Side-chain changes in a nanobody directed at an OmpR family response regulator

The target was a DNA-binding response regulator of the OmpR family, with the sequence: MRKTVLVVEDEFLIAMDLKLLLERHGWWVLGPAASVEEALALMDEELPAVAILDVTLRDGTVSLVAEALRAEDIPFVVASAYDKPEHVGGEILAGAPNVGKPTDQRLLLAALEQAIYRMNGTSLPLDP

The starting binder was a nanobody (VHH), with the sequence: EVQLVESGGGLVQPGGSLRLSCAASGFTLEVFRMSWVRQAPGKGLEWVATIRGPFGRTDYVDSVKGRFTISRDNAKKSLYLQMNSLRAEDTAVYYCAKLRRGSGEIDYRGQGTLVTVSS

The site spanned two helical stretches of the target, V36 to E45 and L64 to E72, together with the loop residues E46 and L47. It mixed acidic side chains, including E37, D44, E67 and E72, with nonpolar ones such as L40, M43, L64 and A68. Numbering runs sequentially along each chain and follows no antibody scheme. Every structure and effect described here was computed, and none rests on a binding measurement. Each design was made from, and compared with, the best one so far, called the incumbent.

The first design, V31Y in CDR1, was predicted to bind far worse than the start. The binder's V31 had rested against target L64 and A68, whereas the tyrosine variant could not be placed with confidence. A large ring may not fit where valine sat against the helix.

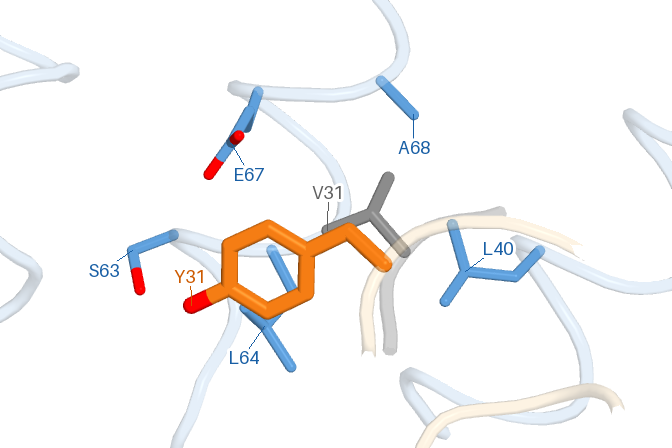
V31Y laid onto the earlier pose near target L64, E67 and A68, with the old side chain gray, the new one orange and target residues blue. Here and below, any dashes link polar atoms that lie close in one sampled model; only those that persist from model to model count as bonds in the text.

R33Y, also in CDR1, brought a large predicted loss. The arginine had lain against target D44 and formed a salt bridge with it, and no reliable binding mode emerged without it. Tyrosine cannot supply the positive charge that this contact probably needs.

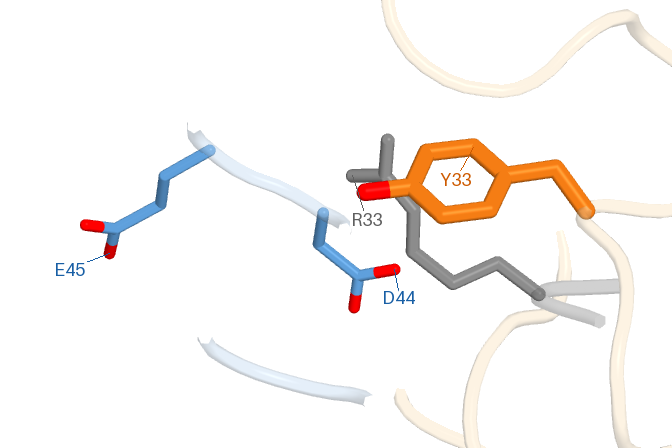
R33Y beside target D44 and E45.

With G102A in CDR3, computed binding went up, and this design became the incumbent. Glycine had only grazed target M43, D44 and E45, and alanine added a similarly light touch on L47. Such faint contacts explain little, though the methyl group may have steadied the loop by restricting its backbone.

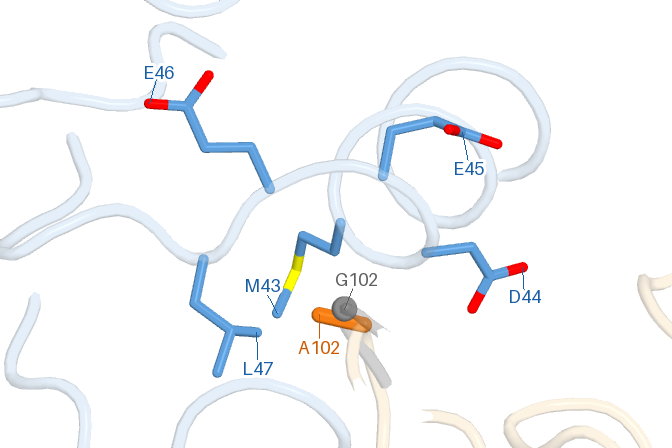
G102A beside target M43, D44, E45 and L47.

The next design paired F27I in CDR1 with R101Y in CDR3 and came out ahead in the prediction, so both changes were carried forward. Binder position 27 remained at the fringe of target E67. R101 had formed a salt bridge with target D44 and a hydrogen bond to the backbone of L40. Tyrosine gave these up but lay against L40, M43, D44, A68 and E72, keeping its own backbone hydrogen bond to E72, while the binder's R33 lost its packing on D44. A ring plausibly suited this partly nonpolar patch, although neither change was tested alone.

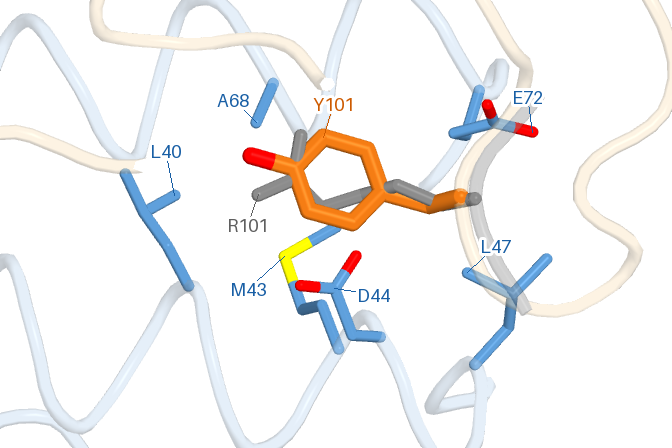
R101Y among target L40, M43, D44, A68 and E72.

Predicted binding was far weaker when R100L and Y101V were combined in CDR3. The incumbent's R100 had formed a salt bridge with target E72, next to the broad contact made by its Y101, and the variant had no dependable pose. Losing the charge, the ring or both could have been responsible.

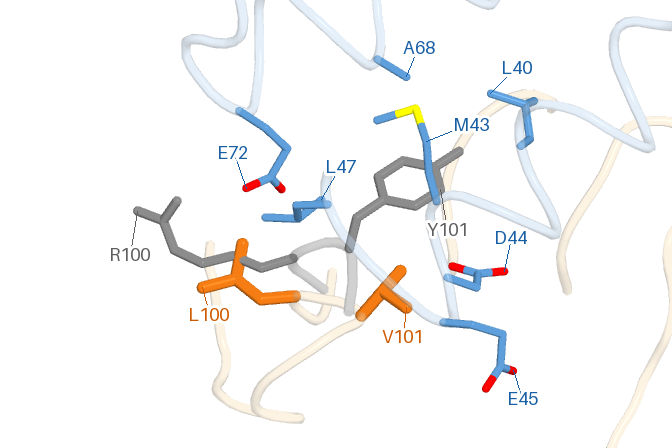
R100L and Y101V laid onto the earlier pose near target L40, M43, D44, A68 and E72.

F32W in CDR1 with R57Y in CDR2 fell far behind in the prediction. F32 had contacted target E67, A68 and A71, and tryptophan kept only the two alanines. Binder position 57 skimmed target E37 before and after. Elsewhere, the binder's R33 regained packing on D44 and its F55 gained a backbone hydrogen bond to E37. These modest shifts do not readily account for so large a loss.

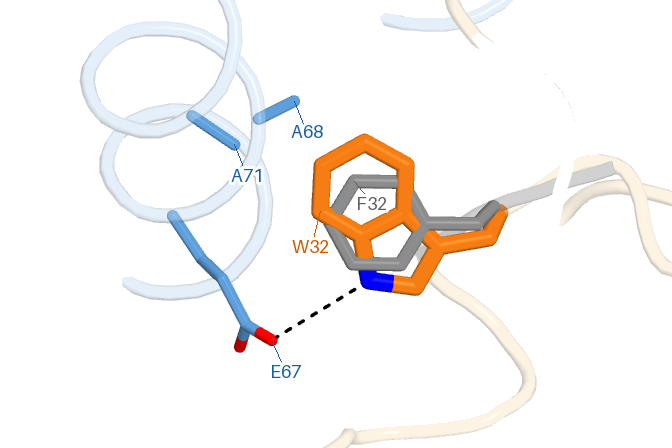
F32W beside target E67, A68 and A71.

F32L alone was predicted to bind far worse. Where phenylalanine had covered target E67, A68 and A71, leucine yielded no trustworthy complex. Nonpolar character was evidently not enough, which suggests that the flat ring matched the surface left open by the two small alanines.

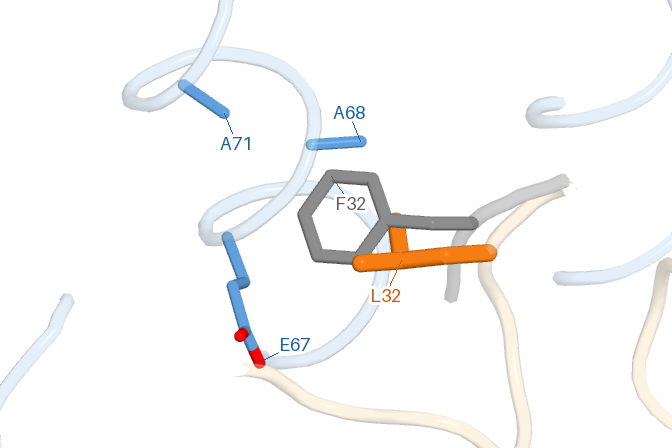
F32L laid onto the earlier pose near target E67, A68 and A71.

Combining F55R in CDR2 with R100F in CDR3 sent computed binding sharply down. The changes removed a ring that lay against target E37 and the salt bridge to target E72, and the binder's placement became uncertain. An arginine near E37 might seem complementary, but any benefit was outweighed, and the two effects could not be separated.

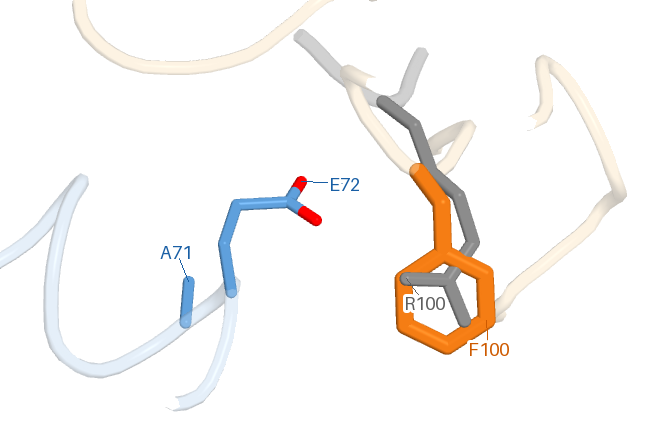
R100F beside target A71 and E72.

Y101F gave a predicted gain and became the incumbent. Phenylalanine kept the tyrosine's contacts with target L40, M43, D44, A68 and E72, including the backbone hydrogen bond to E72. In addition, the binder's R33 packed against D44 again, its F55 made a backbone hydrogen bond to E37, and its A102 bonded to M43 backbone to backbone. Removing the hydroxyl may have spared a polar group from partial burial and let the loops settle more closely.

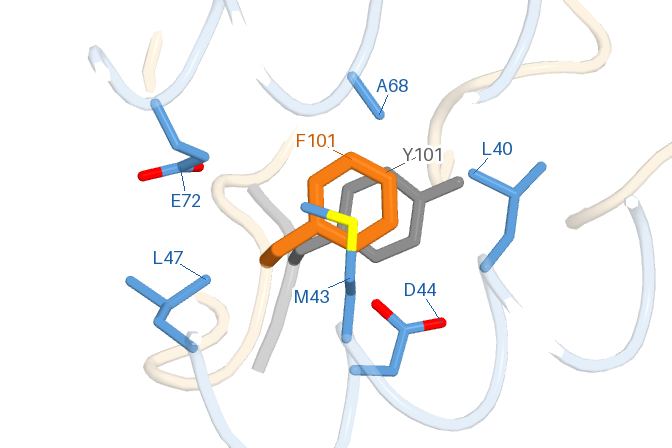
Y101F among target L40, M43, D44, A68 and E72.

I27H in CDR1 with P54M in CDR2 left predicted binding about the same, and neither was retained. Histidine, like isoleucine, hardly reached target E67. Proline had contacted target E37 and L40, whereas methionine met V36, E37 and L64 and made a backbone hydrogen bond to E37. The binder's F55 lost its own bond to E37 and its V31 lost packing on E67, so gains and losses may have cancelled.

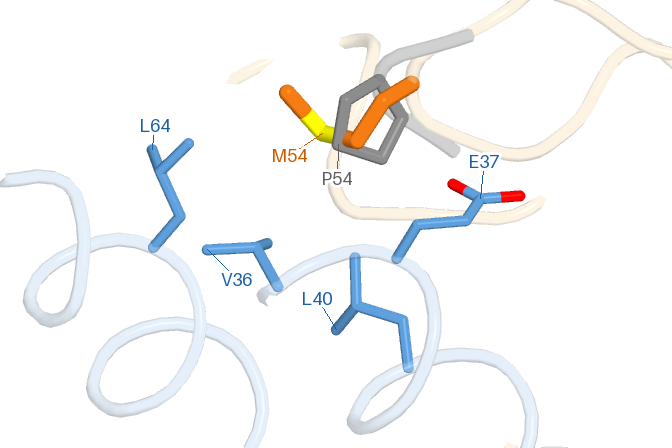
P54M near target V36, E37, L40 and L64.

A large predicted loss followed from P54R with F101N. The proline had rested on target E37 and L40, and the phenylalanine had bridged both helical stretches. With polar residues in their places, no convincing pose was found, probably because too much nonpolar contact had gone at one or both positions.

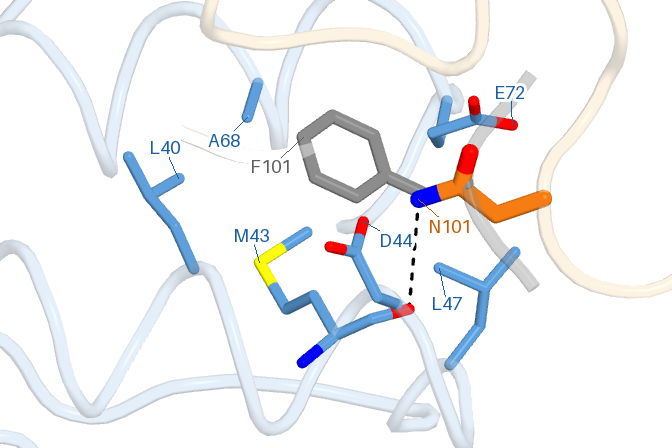
F101N among target L40, M43, D44, A68 and E72.

The design carrying T28K in CDR1 and A102L in CDR3 was predicted to bind worse. Lysine exchanged the threonine's hydrogen bonds to target E67 for packing and a salt bridge. Alanine had bonded to the backbones of target M43 and D44 and leaned on L47; leucine added contact with E45 but lost the bond to M43. The binder's E30 gained contact with L64, while its F32 lost E67. The new contacts apparently did not repay those given up, though either change could have been the cause.

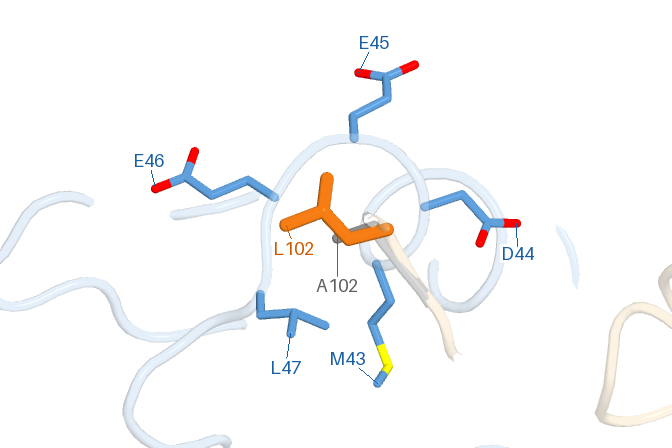
A102L beside target M43, D44, E45 and L47.

With F101H alone, predicted binding was far weaker. Histidine retained target M43, A68 and E72 but no longer packed against L40 or D44, and the binder's R33 lost its salt bridge to D44. The smaller, more polar ring seems to have filled the patch poorly and disturbed a neighbouring contact.

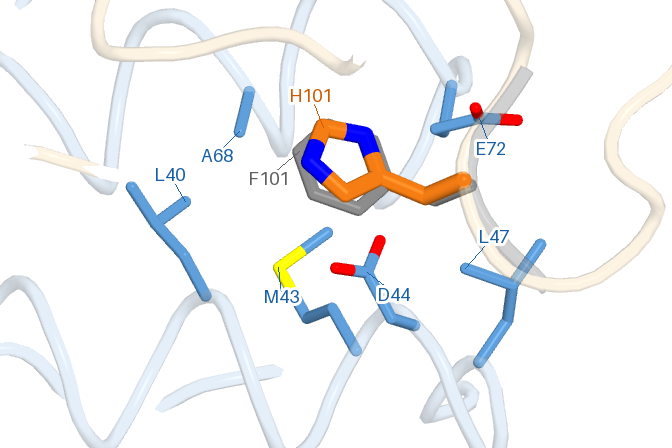
F101H among target L40, M43, D44, A68 and E72.

R57T made no appreciable difference to computed binding, and the incumbent stood. Arginine had only brushed target E37, and threonine made no lasting contact. This tolerance hints that F32W caused the earlier loss alongside R57Y, although tyrosine need not behave like threonine.

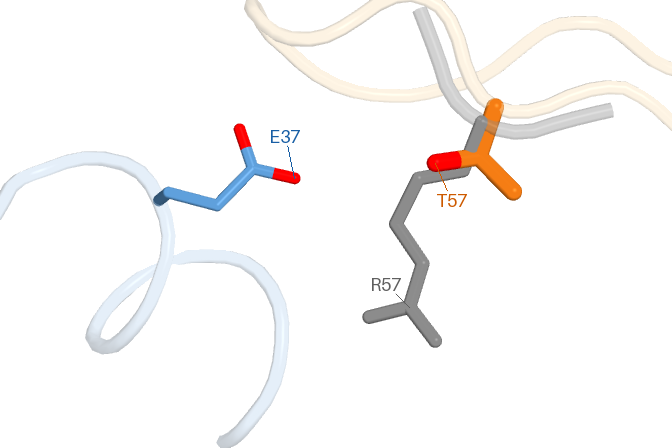
R57T near target E37.

R100G came out far behind in the prediction. The salt bridge to target E72 was removed, and the complex could no longer be modelled reliably. This isolated a position previously changed only in pairs. All three replacements lacked the positive charge, pointing to a role for the salt bridge, though glycine may also have loosened the loop.

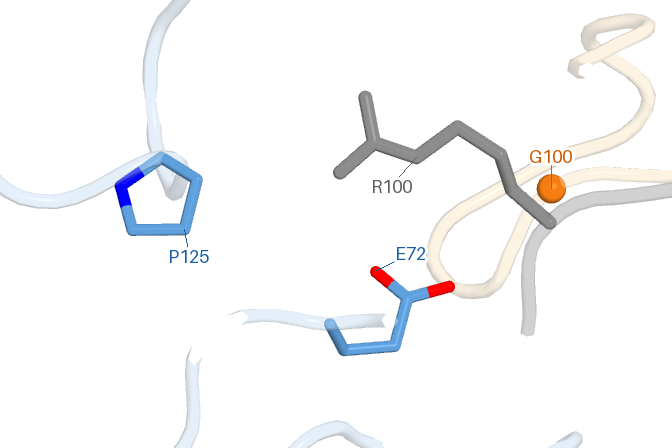
R100G laid onto the earlier pose near target E72 and P125.

T28H was about level with the incumbent in predicted binding and was not kept. Histidine preserved the threonine's backbone and side-chain hydrogen bonds to target E67 and added packing against L64 and E67. Hydrogen bonding may therefore matter more here than extra surface contact.

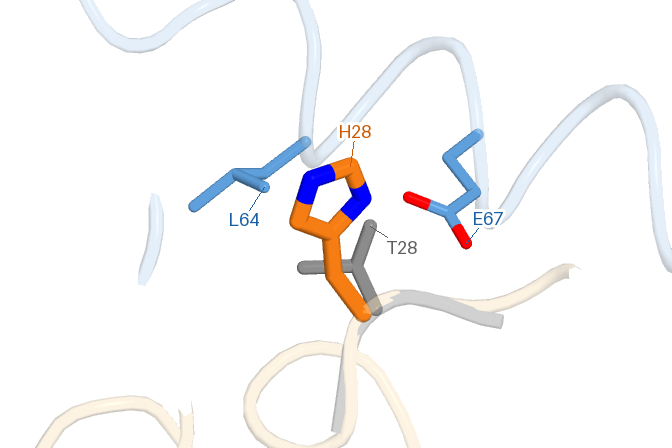
T28H beside target L64 and E67.

The best design overall was the one produced by Y101F, which differed from the start by F27I, R101F and G102A. It was predicted to bind far better than the start, with a confidently modelled interface. Its sequence was: EVQLVESGGGLVQPGGSLRLSCAASGITLEVFRMSWVRQAPGKGLEWVATIRGPFGRTDYVDSVKGRFTISRDNAKKSLYLQMNSLRAEDTAVYYCAKLRFASGEIDYRGQGTLVTVSS

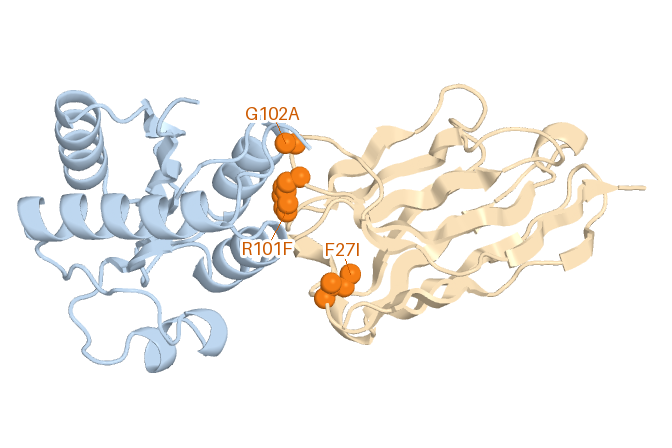
The whole final complex, with the target pale blue, the binder pale orange and the side chains that differ from the start as orange spheres.

Taken together, the predictions favor a binder that covers the nonpolar surface of the two helices and pairs positive charges with nearby acids. Binder position 101 did best with phenylalanine, lying across target L40, M43 and A68, and both tyrosine and histidine ranked below it. Alanine was preferred to glycine at binder position 102, where the backbone met target M43 and D44. In CDR1, the compact V31 and the aromatic F32 suited the surface around target A68. The binder's R33 and R100 appeared important as partners for target D44 and E72 respectively, while its R52, also paired with D44, was never varied. A hydrogen-bonding side chain at binder position 28 suited target E67.

The predictions argue against removing R33 or R100, placing a bulky ring at 31, replacing the ring at 32 with leucine, or putting a smaller or more polar residue at 101. Binder positions 27, 54 and 57 each tolerated a substitution, and appear to offer more room for variation.